# Designing a binder for GcvA: an exposed strand flanked by helices

GcvA, a transcriptional regulator from Alphaproteobacteria, offers a mixed surface. One strand has backbone groups free to pair, the neighbouring helices expose small alanines and a few larger hydrophobic residues, and arginines and acids sit around them. A binder has to satisfy greasy, polar and charged patches at the same time. The structures and the binding outcomes described here are all computational predictions, not experimental measurements.

Target sequence, possibly one domain of the protein: MRPHLPPLNALKAFEAAARHESFTRAAEELCVTQRAVSHQVKALESELAVKLFNRERQRLIITEAGRDYLAVIRDALDRIAVGTERLLQRQSAGVLTVSTSPDFAAKWLVHRLGHFAEAHSGIDLRVSATMHHVDFAREEVDLAVRHGDGNWPGLEAIRLSSERLFAVCSPKLLSGRHRIRAVGDILKFPLIHLDNRSDWANWLRGVGIDDADVTHGPVLNRASMVIDAAINGQGIALARTTLAAWDLINGRLALAFSESTPLSKTYWIVCPKASAAQPKIVTFRDWLLDEASGDLRQLKSVVGTSKTKPW

Starting binder, 71 residues: SDTEIIVWVSPSGRVFTVEIEDDDGRLRVQLGSAEDVAAVLAGNLTADEAVARLRADEKRFLPELRREAAN

In the starting model, the binder's first strand ran along the target strand, with backbone hydrogen bonds from Ile5 to the target's Ala129 and from Val7 to its Val127. Binder Val9 and Phe16 packed on target Leu113. The binder's first helix set Ala34, Val37, Ala38 and Leu41 against target Ala105, Ala106 and Val110.

## V7I, W8R, S12D and D57F

This candidate changed two strand residues, a loop residue and one in the second helix. Val7 paired with the backbone of target Val127, Trp8 packed on Arg126, Ser12 sat loosely near Glu118, and Asp57 had no steady contact. In terms of binding the target, the four mutations presumably made the binder superior to the starting design, and it became the reference. Ile7 kept the backbone pairing and now also packed on Val127, while Arg8 stayed against Arg126. The extra hydrophobic packing at 7 may have helped, but the four mutations were not separated.

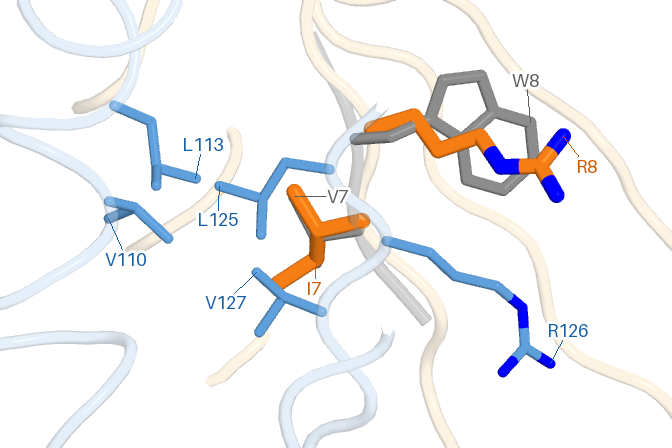
Close-up of V7I and W8R, with the old side chains in gray, the new ones in orange and target residues including Val127 and Arg126 in blue. These views use one predicted model apiece and draw its polar contacts as dashes; the text counts only contacts that most of the models share.

## I6W, F16L, L41P and L45E

In the reference, Ile6 packed on target Arg126 and Ser128, Phe16 on Leu113, and Leu41 on Ala105 and Ala106; Leu45 only skirted Arg222. Upon these mutations, the complex with the target was predicted to form far less readily, so the reference stood. The model settled on no reliable placement, leaving no new contacts to describe. Proline tends to break helices, so L41P is a plausible contributor, though not an isolated one.

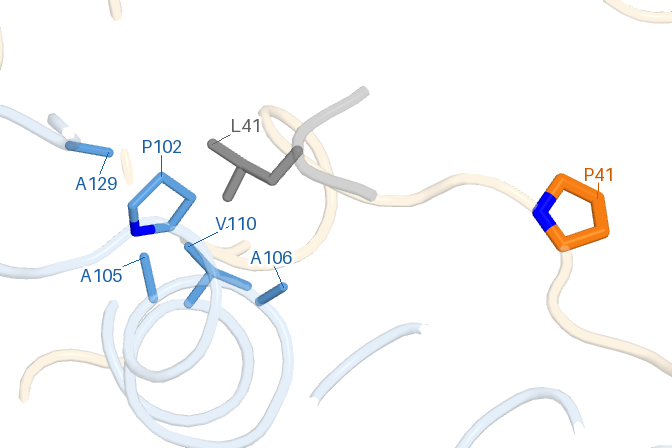
L41P laid onto the earlier design's pose, near target Pro102, Ala105, Ala106 and Val110.

## E4D and I6D

Glu4, in the loop before the first strand, hydrogen-bonded to and packed on target Ser128; Ile6 packed on Arg126 and Ser128. Checked in silico, E4D with I6D looked like a binder downgrade, and the reference was kept. Asp4 moved its contacts to Thr130, and Asp6 hydrogen-bonded to Ser128. Ile7 no longer packed on Val127, nor Ala34 on Val110. Trading a hydrophobic residue for a charged one at 6 may have cost packing, but the pair was tested together.

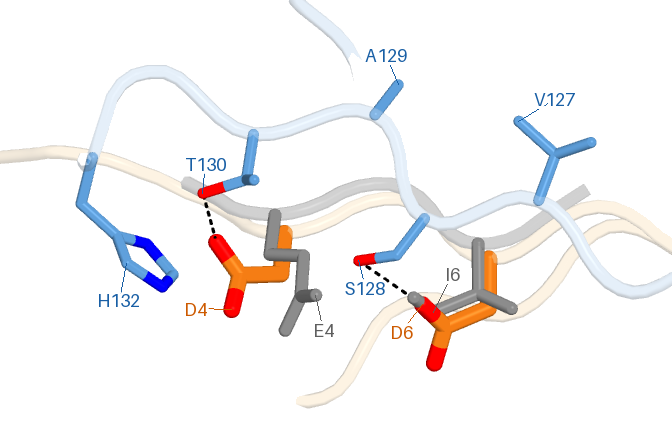
E4D and I6D in the new pose, with the old binder laid over it, near target Ser128 and Thr130.

## I7L, A34I, N44F and L45F

Ile7 paired with and packed on target Val127, Ala34 packed on Val110, Asn44 hydrogen-bonded to Asn221, and Leu45 lay loosely by Arg222. Carrying these four mutations, the binder was expected to attach to the target much less firmly, and the reference did not change. No trustworthy pose emerged. Added bulk at 34 and 44 may have crowded the interface, but nothing here singles out either position.

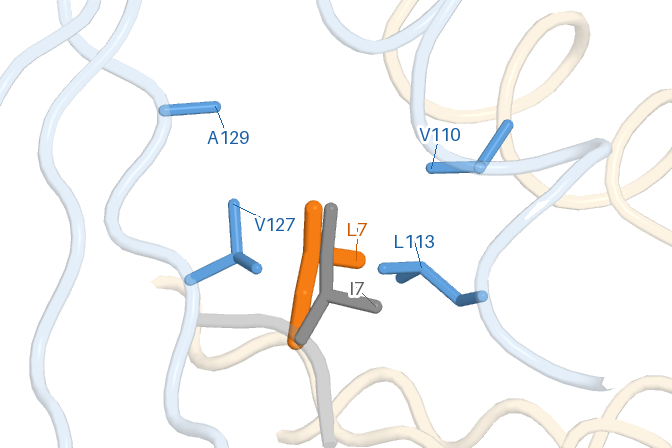
I7L laid onto the earlier design's pose, near target Val110, Leu113, Val127 and Ala129.

## R8E, A38I, G43F and N44E

Arg8 packed on target Arg126, Ala38 on Ala106, the backbone of Gly43 hydrogen-bonded to Arg222, and Asn44 hydrogen-bonded to Asn221. As for this set, the binder ended up with worse predicted binding, and the reference was retained. Yet Glu8 formed a salt bridge with Arg126, as did the binder's Glu19, Ile38 reached Val110 as well as Ala106, and the bonds at 43 and 44 persisted. These contacts do not explain the decline; they show only that pairing with Arg126 was not enough to prevent it.

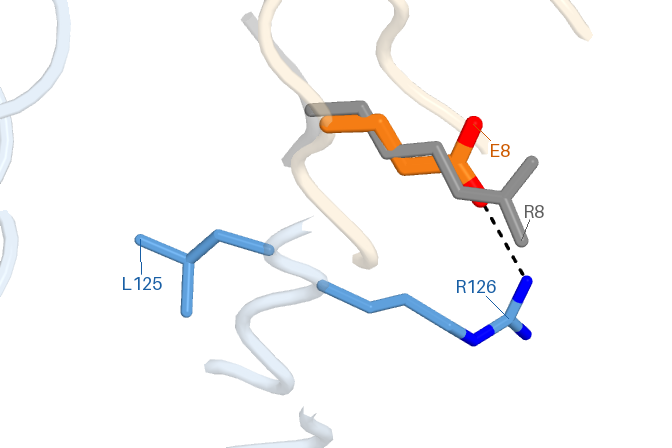
Close-up of R8E beside target Leu125 and Arg126.

## A38R and L41R

Both mutations fell on the first helix, where Ala38 packed on target Ala106 and Leu41 on Ala105 and Ala106. In terms of binding the target, they presumably made the binder far inferior to the reference, which stayed in place. The model gave no dependable arrangement. Two long, positively charged side chains probably suited this alanine-lined surface poorly.

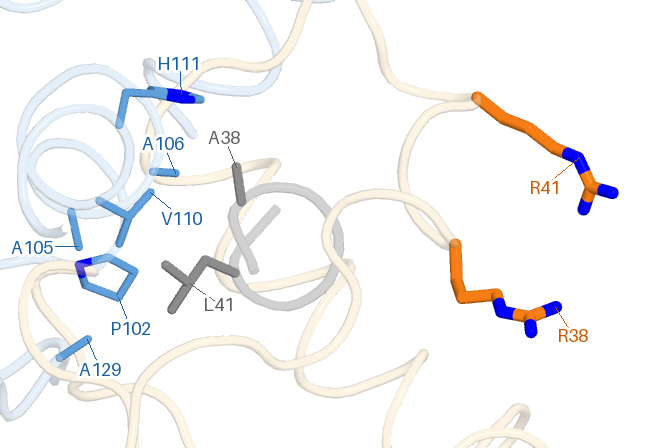
A38R and L41R laid onto the earlier design's pose, near target Ala105, Ala106 and Val110.

## E4L, G13L, A34E and E35T

Glu4 hydrogen-bonded to target Ser128, Gly13 passed close to Gly114, Ala117 and Glu118, Ala34 packed on Val110, and Glu35 grazed His111. Upon these mutations, the complex was predicted to form far less readily, leaving the reference unchanged. Its geometry could not be resolved with confidence. A charge at 34, facing a valine, is one likely problem among several possible ones.

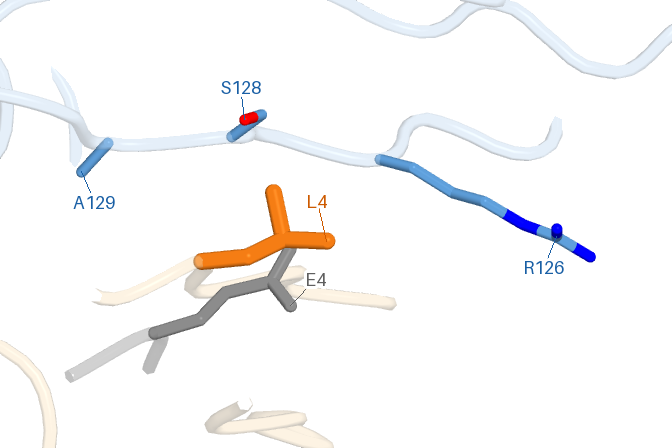
Close-up of E4L near target Arg126, Ser128 and Ala129.

## I7S, G13E, F16V and V37A

Three of these residues supplied hydrophobic contact: Ile7 to target Val127, Phe16 to Leu113 and Val37 to Val110. Gly13 lay near Gly114, Ala117 and Glu118. Checked in silico, the combination looked like a severe binder downgrade, and the reference carried on. No firm pose was available. Shrinking three hydrophobic side chains at once probably removed too much greasy surface, though their shares cannot be divided.

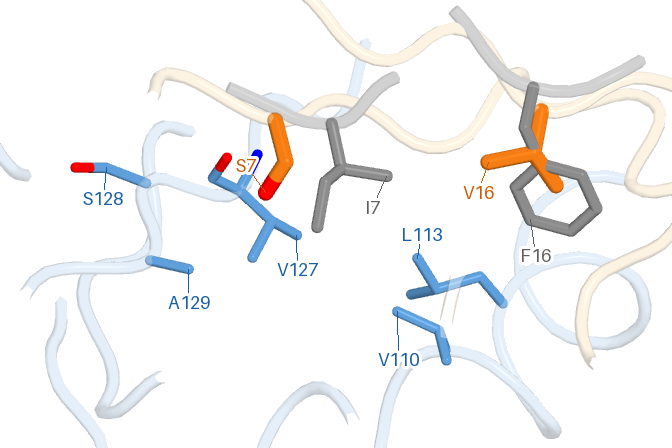
I7S and F16V laid onto the earlier design's pose, near target Val110, Leu113 and Val127.

## R8D, G13L, A34N and L41Y

Arg8 packed on target Arg126, Gly13 ran close to Gly114, Ala117 and Glu118, Ala34 packed on Val110, and Leu41 on Ala105 and Ala106. Carrying these mutations, the binder was modelled as attaching far less firmly, so the reference held. The new contacts remained unresolved. Polar Asn34 was a poor match for Val110, but any of the four could have contributed.

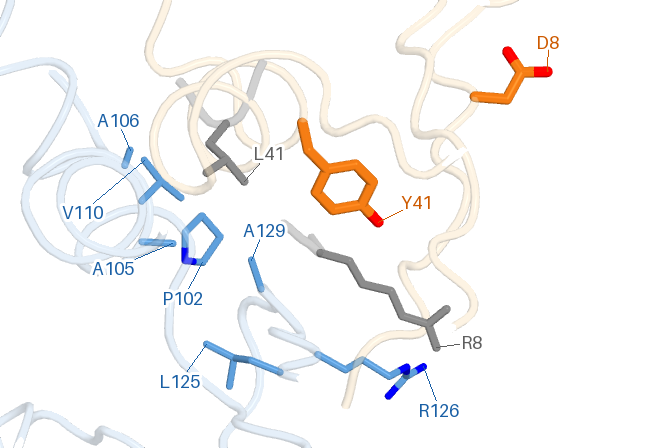
R8D and L41Y laid onto the earlier design's pose, near target Arg126, Ala105 and Ala106.

## E4D, R8M, G13D and A34K

The same contacts were at stake at 8, 13 and 34, along with Glu4's hydrogen bond to target Ser128. As for this candidate, the binder ended up with far worse predicted binding, and the reference remained. Again the model could not place it reliably. Lysine at 34 would have put a charge beside Val110, a plausible but unisolated cause.

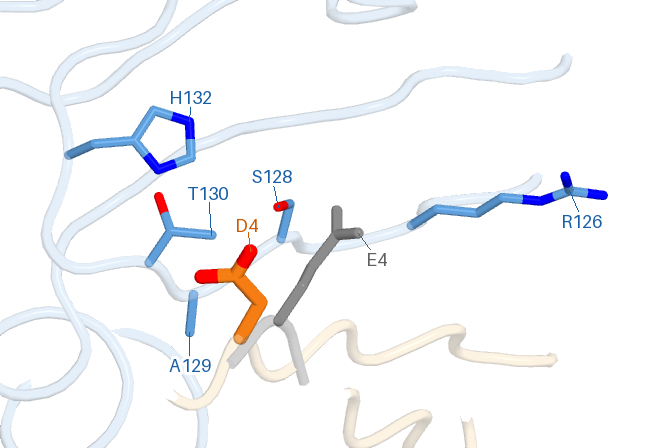
Close-up of E4D near target Ser128, Ala129, Thr130 and His132.

## N44D and P63A

Asn44, in the loop after the first helix, hydrogen-bonded to target Asn221; Pro63, in the second helix, had no steady contact. In terms of binding the target, the two mutations presumably made the binder superior to the reference, and this candidate replaced it. Asp44 gave up the hydrogen bond and sat loosely near Met225, while Ala34 lost its packing on Val110. The listed contacts offer no reason for the gain.

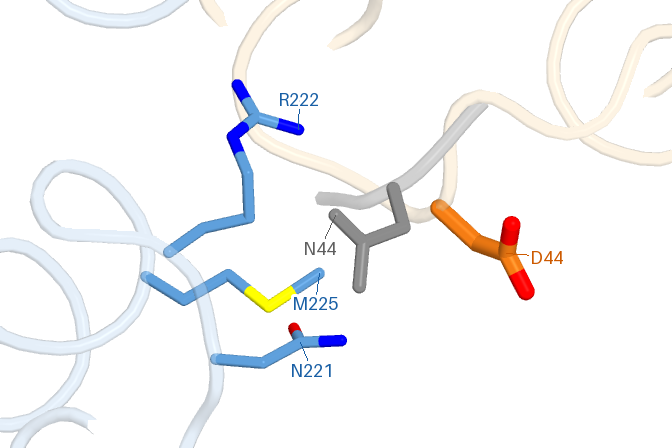
Close-up of N44D near target Asn221, Arg222 and Met225.

## I7F and A34I

Ile7 paired with and packed on target Val127, while Ala34 now lay only lightly against Val110 and His111. Upon these mutations, the complex was predicted to form less readily, and the reference was not replaced. Phe7 kept the backbone pairing and spread over Ala105, Leu113 and Val127, and Ile34 packed on His111. However, Ala38 lost Ala106, Leu45 lost Pro102, and Asp44 came close to the like-charged Asp228. The added bulk may have disturbed these neighbouring contacts, outweighing the extra packing.

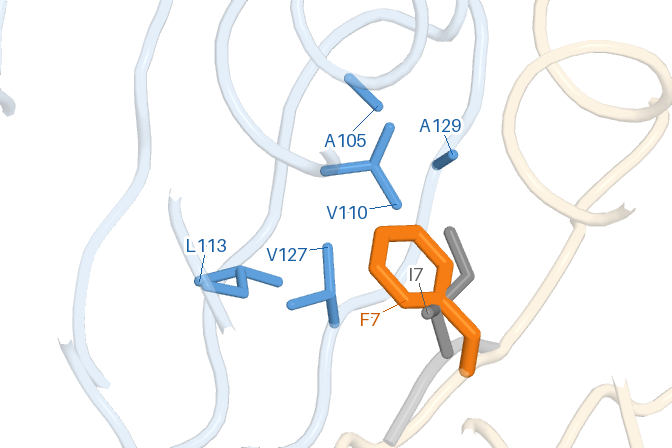
Close-up of I7F near target Ala105, Leu113 and Val127.

## G43S and A50M

The backbone of Gly43 hydrogen-bonded to target Arg222, while Ala50, in the second helix, touched nothing steadily. Checked in silico, the pair looked like a binder upgrade and became the new reference. Ser43 kept the backbone bond, Met50 still made no steady contact, and Asp44 now packed on Met225. Some packing by Glu4, Val37 and Leu45 disappeared, so the contacts do not account clearly for the improvement.

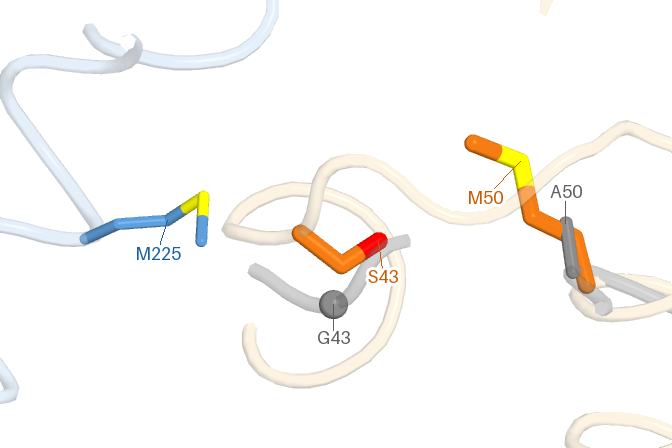
G43S and A50M in the new pose, with the old binder laid over it, near target Met225.

## S10D, E19K, A38F and L41M

Ser10 sat loosely near target Ala117 and Glu19 near Val82; Ala38 packed on Ala106, and Leu41 on Pro102, Ala105 and Ala106. Carrying these mutations, the binder was expected to attach much less firmly, and the reference was kept. No confident placement resulted. Phenylalanine at 38 may have been too large beside Ala106, but it was not tested alone.

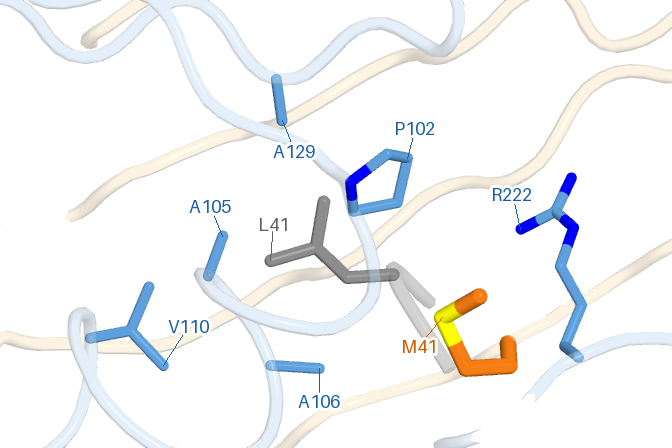
L41M laid onto the earlier design's pose, near target Pro102, Ala105 and Ala106.

## F16M and D44K

Phe16 packed on target Leu113 and Asp44 on Met225. As for these mutations, the binder ended up with far worse predicted binding, so the reference stood. The pose was too uncertain to read. Methionine lacks the aromatic ring of Phe16, and lysine reversed the charge at 44; either change could have mattered.

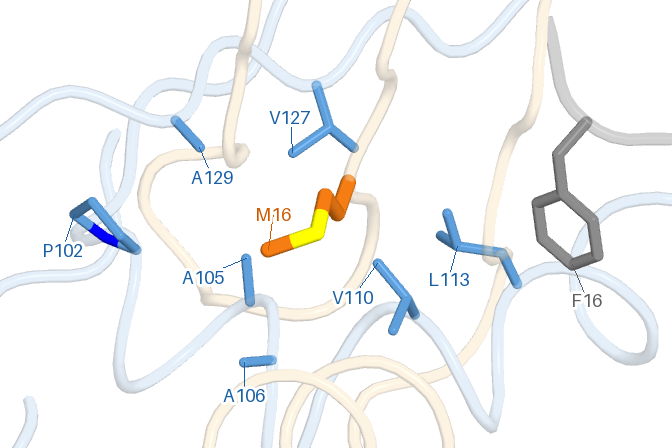
F16M laid onto the earlier design's pose, near target Val110, Leu113 and Val127.

## I6V and L41K

Ile6 now touched target Arg126 and Val127 only lightly, whereas Leu41 packed on Pro102, Ala105 and Ala106. In terms of binding the target, the pair presumably made the binder far inferior to the reference, which was unchanged. No new contacts could be assigned. Placing a lysine's charge on that hydrophobic patch is the likelier fault, since I6V is a mild change.

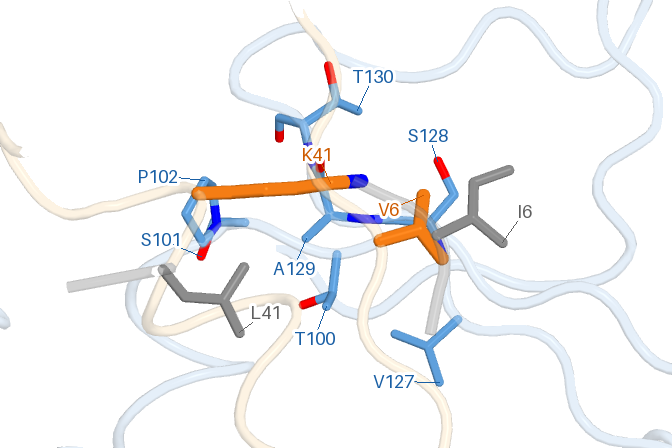
I6V and L41K laid onto the earlier design's pose, near target Pro102, Val127 and Ser128.

## V9Y and E21M

Val9 packed on target Leu113; Glu21 had no steady contact. Upon these mutations, the complex was predicted to form about as readily, and the reference was retained. Tyr9 covered Leu113, Gly114 and Ala117, and Met21 packed on Val82. The larger side chains found more surface, yet that brought no clear predicted benefit.

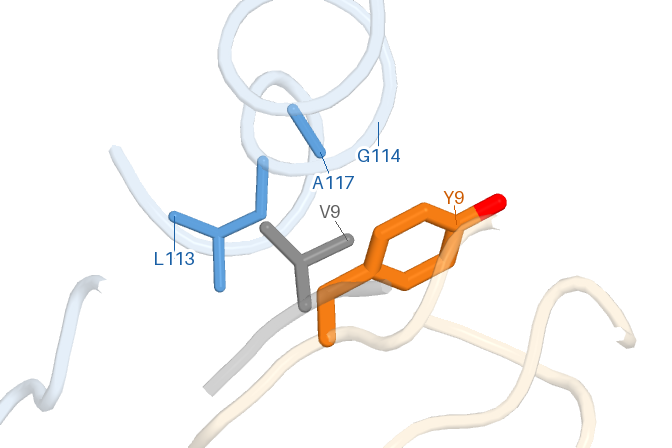
Close-up of V9Y near target Leu113, Gly114 and Ala117.

## The best design

The overall best was the candidate that introduced G43S and A50M, which also carried V7I, W8R, S12D, D57F, N44D and P63A. Its predicted binding was far better than that of the starting design.

Final binder: SDTEIIIRVSPDGRVFTVEIEDDDGRLRVQLGSAEDVAAVLASDLTADEMVARLRAFEKRFLAELRREAAN

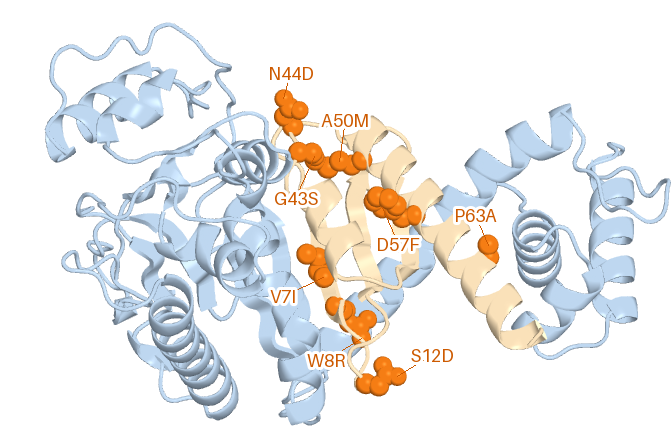
The whole final complex, with the target in pale blue, the binder in pale orange and the side chains that differ from the start as orange spheres.

## What this target wants from a binder

The predictions favor a binder strand paired with the target's Val127 and Ala129. At 7, isoleucine is the best-supported choice: leucine, serine and phenylalanine all came in weaker candidates, though always with other mutations. Position 9 tolerates valine or tyrosine. Phe16 is worth keeping against Leu113, since leucine, valine and methionine there all accompanied large predicted losses.

On the first helix, the predictions favor small Ala34 and Ala38 and a hydrophobic Leu41 facing Ala105, Ala106 and Val110. Charged residues are best avoided at all three positions, and bulk at 34 and 38 is suspect. Even tyrosine and methionine at 41 came with large losses, but no replacement there was tested alone.

Around this core, charge needs care. In the final model, Arg8 forms salt bridges with target Glu85 and Asp124 despite lying near Arg126, and acidic or methionine replacements came in weaker candidates. Asp2 hydrogen-bonds around Thr130 to His132, and Glu4 to Ser128, so polar, acidic side chains suit that end. Aspartate at 44 is favored over the phenylalanine, glutamate and lysine tried there, and serine at 43 keeps the backbone bond to Arg222. Gly13 is best left alone, because every candidate that changed it fared far worse, albeit alongside other mutations.